The target was a MarR family winged helix-turn-helix transcriptional regulator: MTSEPIAHAFLDSLQPLLRQLDAGRTLSPGKVGVLRHLAGHGRATAAQLATAVHVSPQGISLAVRELERQELVVKVPDPADKRRWWIEATEAGRQRLDHDSAAGRQWLDRAVEDVLSADERRALAAAVPVLQKLGTRLPDA

The starting design was a 65-residue minibinder: MLILTDKEFFELYAKMKGVSVEELFNEKVLEEYGLDEEEAYYDIFSFAEEFFEENGIEIEVIDDN

The predicted pose of the binder on its target:
């Protein structure tokens, strides 16, 4: 593509969908972002989470403390580095994330059935592997 | 590469952020968010490490005792 409006249009159209998918959540956006990162990337420091979730240092510390109080994450000392604690999702944390994600998927399933034509559903299905390819590509070396 | 004690590490971080070390570890704010001093230490240390890495500053932190 020598001219590239597709990425801009895609992002603009995606935002309302993401907002609706998140409407059924039982956790704040910052807390969901933390659990999602931990589930997808494994353990992390507070700084790594702040960067991944795009939240201030104080904001991430508060979110992690609240998740820990709910037993959705734990802090684990690094045996090789006395100055480092890792944050890990618990099984309960992974289950809470799955529950919140499932509610959004159920909404989307109904919306697809109620709003889209058969041709539109086929187009959406054809886009899935394209989106998966984009999501797995590393942008730099 | 800089070789710093913990104290010097946080002093450098605070200086580059334009704040005092006291502001990094403001006890009143930490208490409002439910963090004790130990939890604050680990969180802030990780923020400082990421900050220095992003700015290309290599630091080795040593014990000061």
């Amino acid at each position: 593509m020598t001219s590239e409006p597709i990425a801009h249009a895609f992002l603009d159209s995606l935002q309302p969908l993401l907002r609706q998918l998140d409407a059924g959540r039982t956790l704040s956006p910052g807390k969901v972002g933390v659990l999602r990162h931990l589930a997808g990337h494994g353990r992390a420091t507070a700084a790594q989470l702040a960067t991944a979730v795009h939240v201030s240092p104080q904001g991430i510390s508060l979110a992690v403390r609240e998740l820990e109080r709910q037993e959705l994450v734990v802090k684990v000392p690094d045996p090789a580095d006395k100055r480092r604690w890792w944050i890990e999702a618990t099984e309960a944390g992974r289950q809470r994330l799955d529950h919140d994600s499932a509610a959004g998927r159920q909404w989307l399933d109904r919306a697809v059935e109620d709003v889209l034509s058969a041709d539109e559903r086929r187009a959406l299905a054809a886009a899935v592997p394209v989106l998966q390819k984009l999501g797995t590509r590393l942008p730099d070396a | 590469m800089l070789i710093l004690t913990d104290k010097e590490f946080f002093e450098l971080y605070a200086k580059m952020k334009g704040v005092s070390v006291e502001e990094l570890f403001n006890e009143k704010v930490l208490e409002e968010y439910g963090l004790d001093e130990e939890e604050a230490y680990y969180d802030i240390f990780s923020f400082a490490e990421e900050f220095f890495e992003e700015n290309g500053i290599e630091i080795e932190v040593i014990d000061d005792n």

The site on the target combined a helical surface, including A46, A47, T51 and much of P57 to E68, with strand residues K75 and W85 and the charged loop of D81, K82, R83 and R84. All structures here, and all gains, losses and ties in binding, were computed rather than measured. The starting sequence, our first working design, had no reliable placement on the target.

In the first trial, L35E/Y42K seemed unfavorable to predicted binding. These mutations put charges in place of a loop leucine and a tyrosine in the binder's fourth helix. With no dependable complex before or after, contacts could not explain the decline.

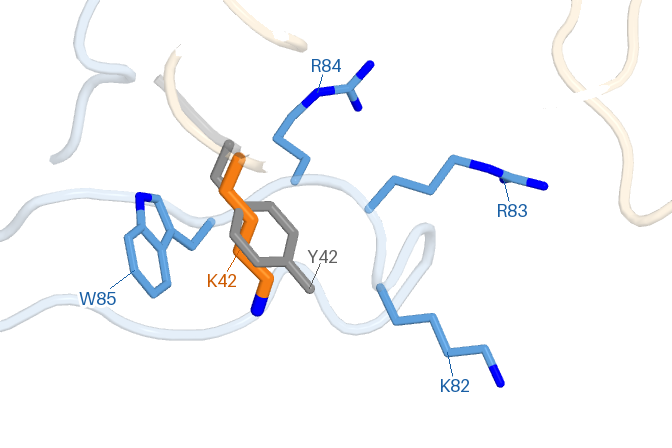
Binder mutation Y42K beside target K82, R83, R84 and W85, with the old side chain gray, the new one orange and target residues blue. Here and below, any dashes link polar atoms that lie close in one sampled model; the text follows the consensus of the predictions, so the two can differ.

The F47W variant's affinity was estimated to be lower than the working design's. A larger aromatic ring at this fourth-helix position still left the binder without a settled position.

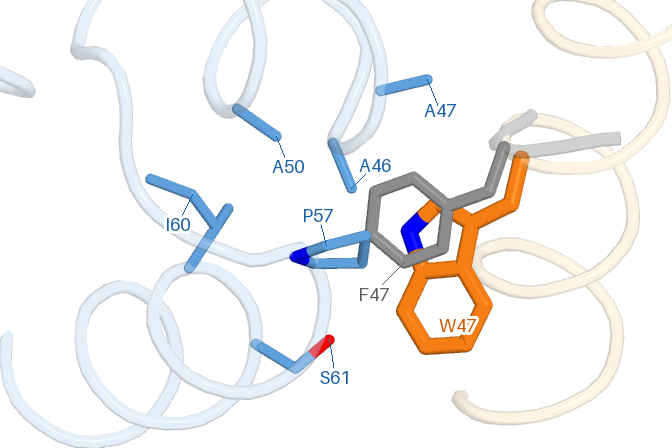
F47W with target A46, A47, P57 and I60.

For Y41W, the predicted change in binding was an increase. The binder now had a well-defined placement, with the new tryptophan in its fourth helix resting against target R83. A broad indole ring plausibly offered the arginine more surface than tyrosine had. Y41W was carried forward.

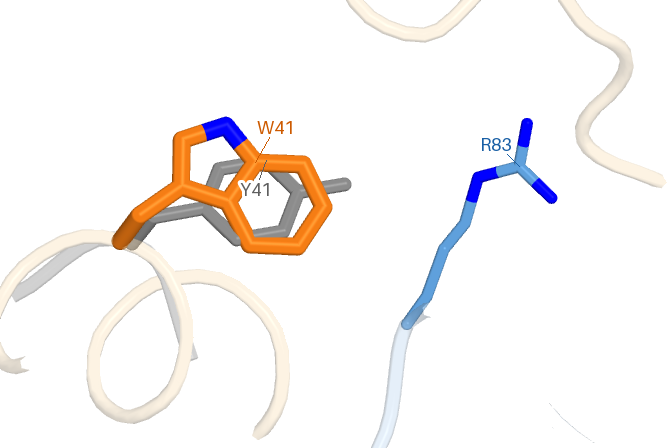
Y41W beside target R83.

The binder with D6I/E39R was a far weaker predicted hit than the working design. Binder D6, in the first helix, had formed a salt bridge with target R83, and E39, in the fourth, another with target K75. The variant had neither acid and no reliable placement, though the cost could not be divided between the mutations.

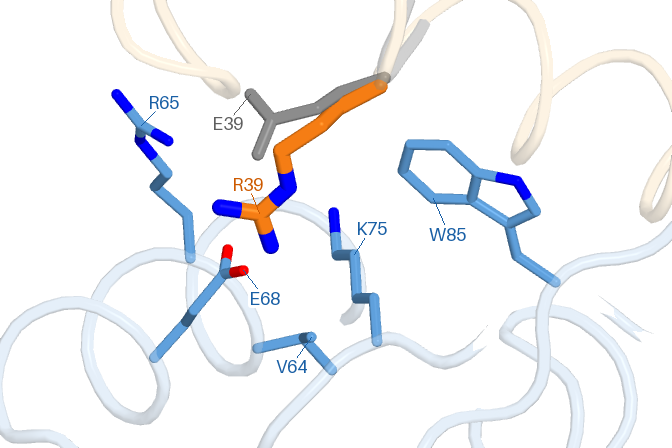
E39R laid onto the earlier design's pose, near target R65, E68, K75 and W85.

Placed in the working design, Y33F/E38Y appeared to hurt modelled binding. Y33, in the binder's third helix, had hydrogen-bonded to target Q58 and lain against Q58 and L62, while fourth-helix E38 touched target W85. The placement became uncertain, perhaps through the lost hydroxyl, the added ring or both.

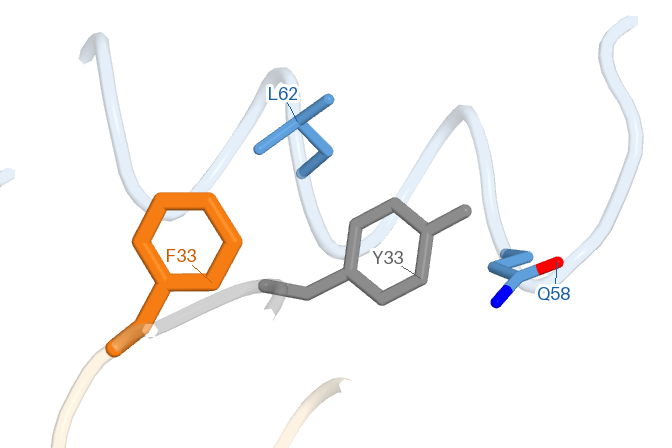
Y33F overlaid on the earlier pose, with target Q58 and L62.

The estimated affinity of I3T was close to that of the working design. Neither side chain at this position in the binder's first strand made lasting contact with the target, which fit the neutral result. Isoleucine stayed.

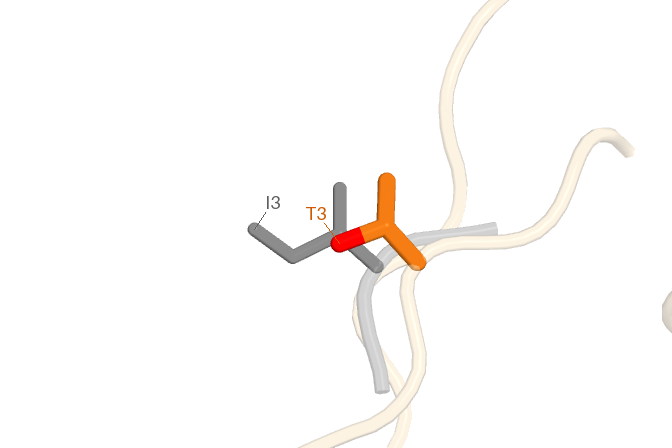
I3T, with no target residue near enough to draw.

The computed effect of E49N was a large decrease in binding. E49, in the binder's fourth helix, had made a salt bridge with target R84. The shorter, neutral asparagine could not form one, which may be why the binder lost its defined position.

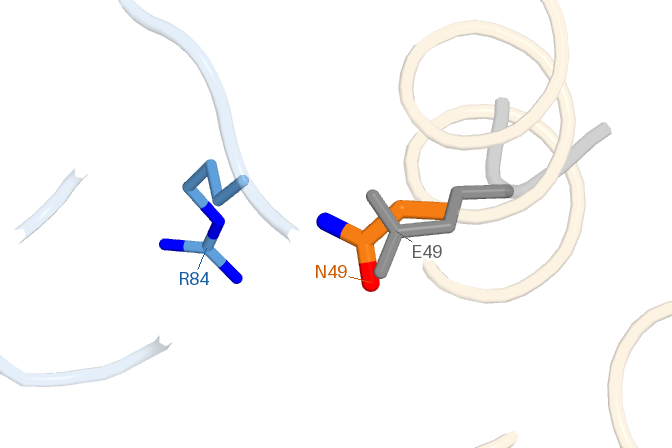
E49N beside target R84.

With I62L, the binder was predicted to be a far weaker hit. I62, in its second strand, had hydrogen-bonded to target R83 through the backbone, and the variant could not be placed reliably. Leucine has the same backbone, so the contact alone did not explain this. Isoleucine's beta-branched shape may have helped hold the strand.

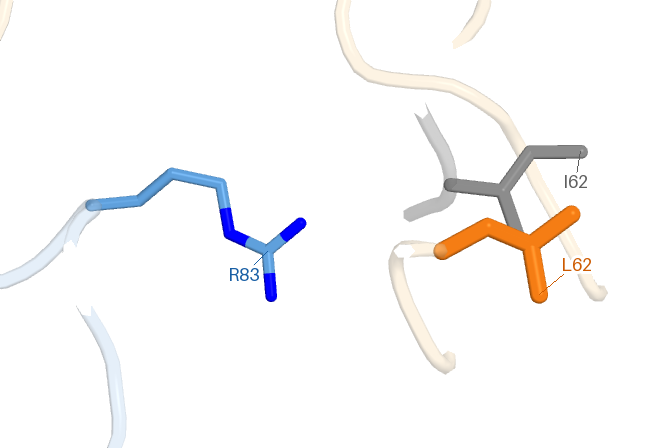
I62L beside target R83.

E49R seemed highly favorable to predicted binding. The binder exchanged its salt bridge to target R84 for one to target D81, despite bringing a positive charge close to R84. Taken with E49N, this suggested that the position needed a charged partner in the loop, and that arginine reaching D81 was the better pairing. E49R joined the working design.

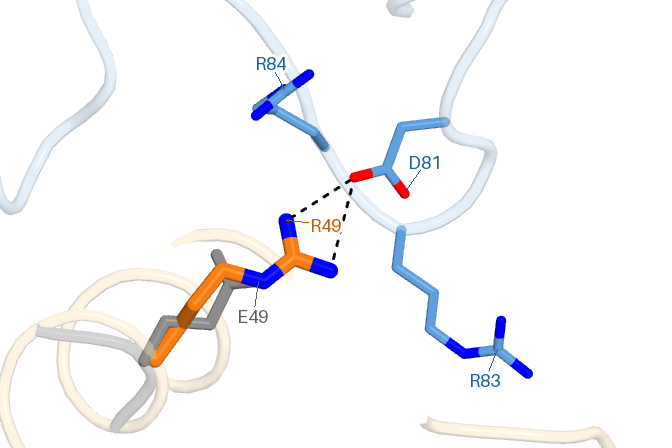
E49R with target D81, R83 and R84.

The S46D variant's affinity was estimated to fall below the working design's. S46, in the binder's fourth helix, had hydrogen-bonded to the backbone of target A47. Aspartate lost that bond and leaned on target T45 instead, apparently a poor trade for the small hydroxyl.

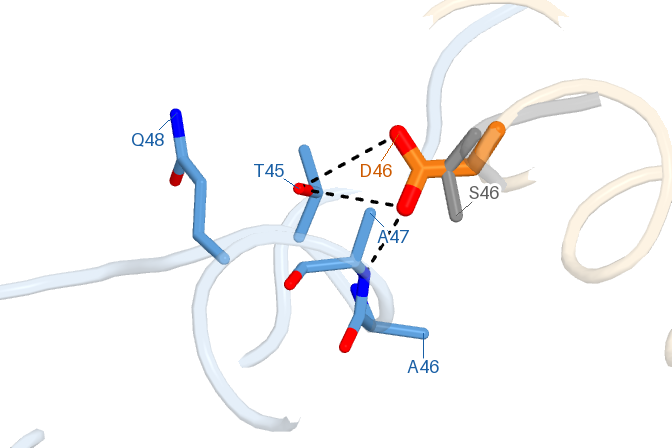
S46D with target T45, A46, A47 and Q48.

For S46M, the predicted change was a steep drop in binding. Methionine had no hydroxyl for the backbone of target A47, and no dependable complex emerged. Both replacements suggested a close fit that suited a small hydrogen-bonding side chain.

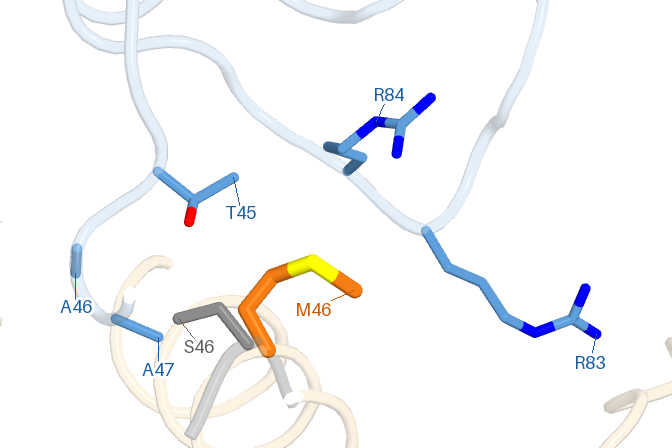
S46M superimposed on the earlier pose, near target T45, A46, A47, R83 and R84.

The binder carrying W41Y/F45Y was modelled as a far weaker hit. Its fourth-helix residues W41 and F45 had both pressed against target R83, and with two tyrosines its position became uncertain. That agreed with the earlier gain from tryptophan, but the effect of the added hydroxyl at position 45 was not isolated.

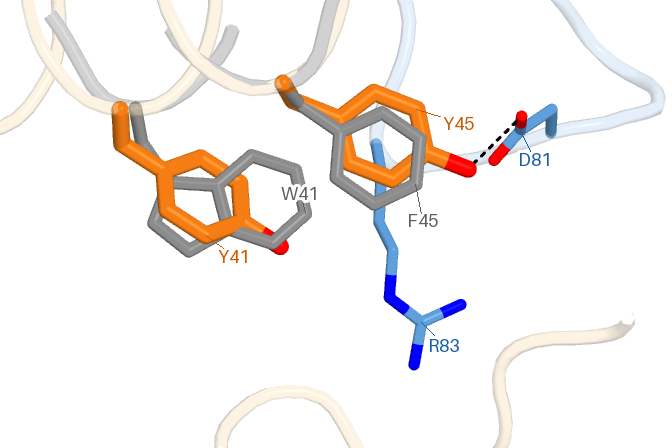
W41Y/F45Y with target D81 and R83.

Adding E39V/I62V to the working design appeared unfavorable to computed binding. Binder E39 had paired with target K75 and touched W85, while sitting near the like-charged target E68. V39 only grazed K75, which formed a salt bridge with binder D43 instead. Binder V62, beta-branched like isoleucine, kept the backbone hydrogen bond to target R83. The visible losses were at position 39, but neither mutation was tested alone.

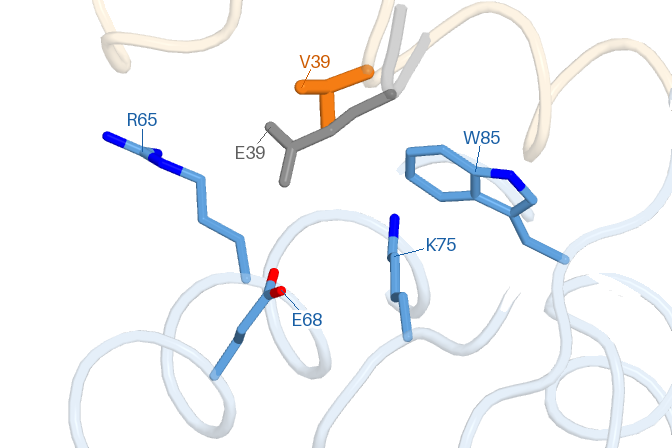
E39V with target R65, E68, K75 and W85.

The affinity of Y33M/E54K was estimated to be higher than the working design's. Binder Y33 had by now only rested against target Q58, whereas M33 contacted Q58 and S61 and made a backbone-to-backbone hydrogen bond with target L62. Flexible methionine may have let the chains approach more closely. In the binder's fourth helix, K54 just brushed target T51, where E54 had made no lasting contact. Meanwhile, binder E38 lost its contact with target W85, binder E39 its salt bridge to K75, and binder Y42 its hydrogen bond to the K82 backbone. Neither mutation could take sole credit, and both were kept.

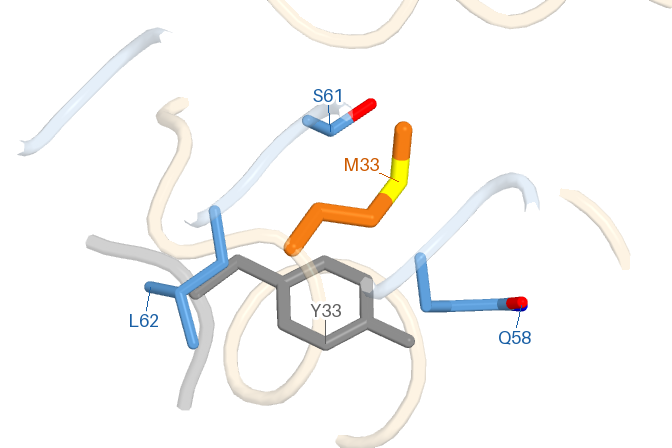
Y33M with target Q58, S61 and L62.

The computed effect of E32I/E50W was a decrease in binding. In the binder's third helix, I32 gave up the glutamate's contact with target Q58. In the fourth, W50 still lay against target A47 but lost the hydrogen bond to T51. Binder M33 also traded its backbone bond with target L62 for simple packing. Binder E38 and E39 regained their contacts with target W85 and K75, respectively, but this apparently did not compensate.

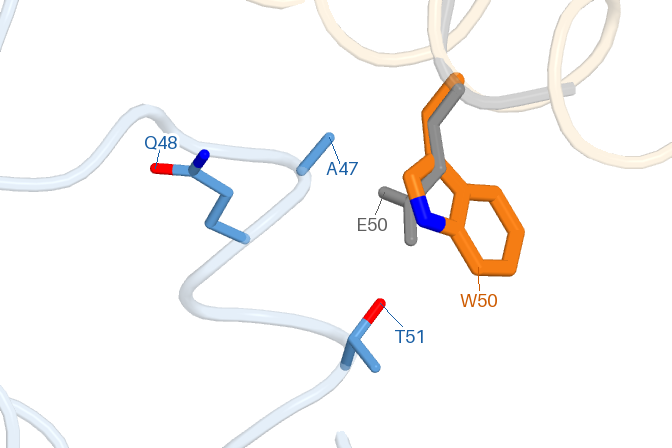
E50W with target A47, Q48 and T51.

The binder with E39L was a far weaker predicted hit. Leucine kept the contact with target W85 and removed a like charge near target E68, while binder D43 gained a salt bridge to target K75. These changes looked harmless or helpful, so the contacts did not account for the loss.

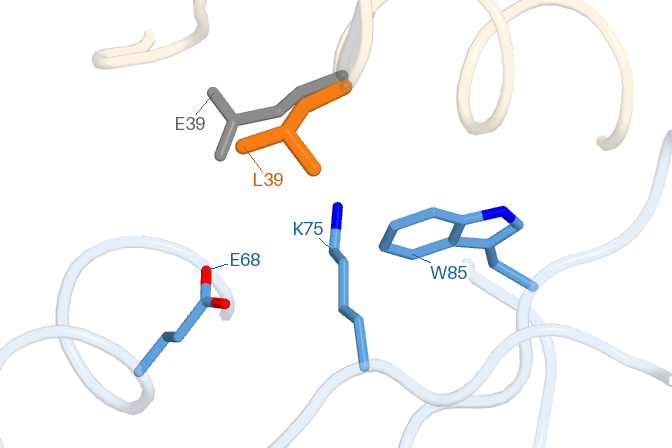
E39L with target E68, K75 and W85.

D63Y seemed strongly unfavorable to modelled binding. D63, in a loop near the binder's C-terminus, had formed salt bridges with both target K82 and R83. Tyrosine still touched both, but a neutral ring was probably a poor substitute for a negative charge beside two positive ones.

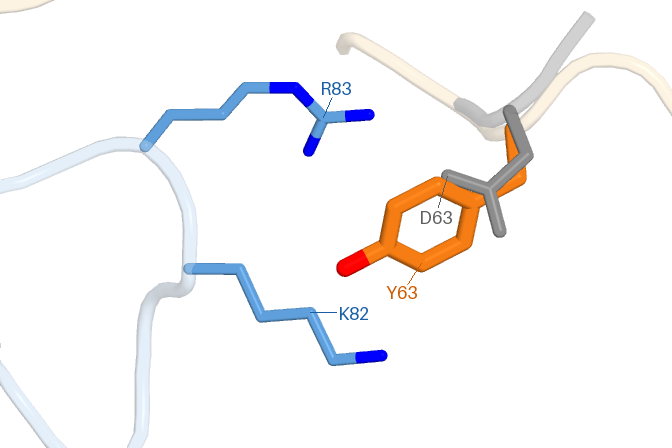
D63Y with target K82 and R83.

The best design overall carried Y33M/Y41W/E49R/E54K, with a confidently modelled interface and far better predicted binding than the start: MLILTDKEFFELYAKMKGVSVEELFNEKVLEEMGLDEEEAWYDIFSFAREFFEKNGIEIEVIDDN

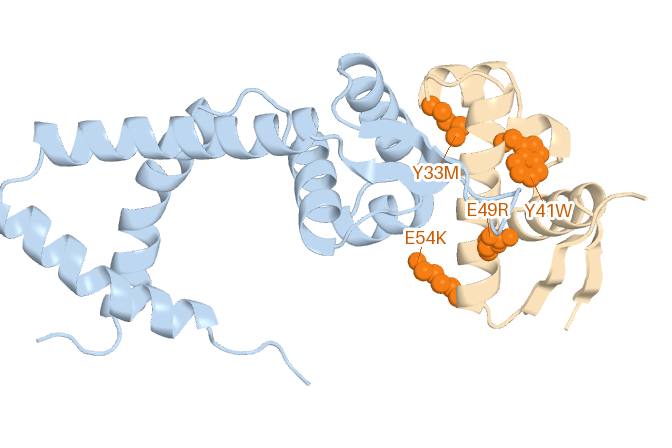
The final complex, with the target pale blue, the binder pale orange and side chains that differ from the start as orange spheres.

The predictions favored a binder that surrounded target R83. Binder W41, Y42 and F45 supplied aromatic surfaces, D6 and D63 supplied negative charges, and V61 and I62 made backbone hydrogen bonds. Tryptophan was preferred to tyrosine at binder position 41, isoleucine to leucine at 62, and an arginine reaching target D81 to glutamate or asparagine at 49.

Against the target's helices, the favored design used a small serine at binder position 46 to bond to the backbone of target A47, and phenylalanine at 47 to cover target A46, A47, P57 and I60. Binder D43 and E50 hydrogen-bonded to target S61 and T51, respectively, and methionine at 33, introduced together with K54, met target Q58, S61 and L62.

The predictions argued against neutral replacements for the salt-bridging residues at binder positions 49 and 63, larger side chains at 46 or 47, and a hydrophobic replacement for E39. At positions 39 and 63, keeping contact with the target was not enough to preserve predicted binding once the acid was gone.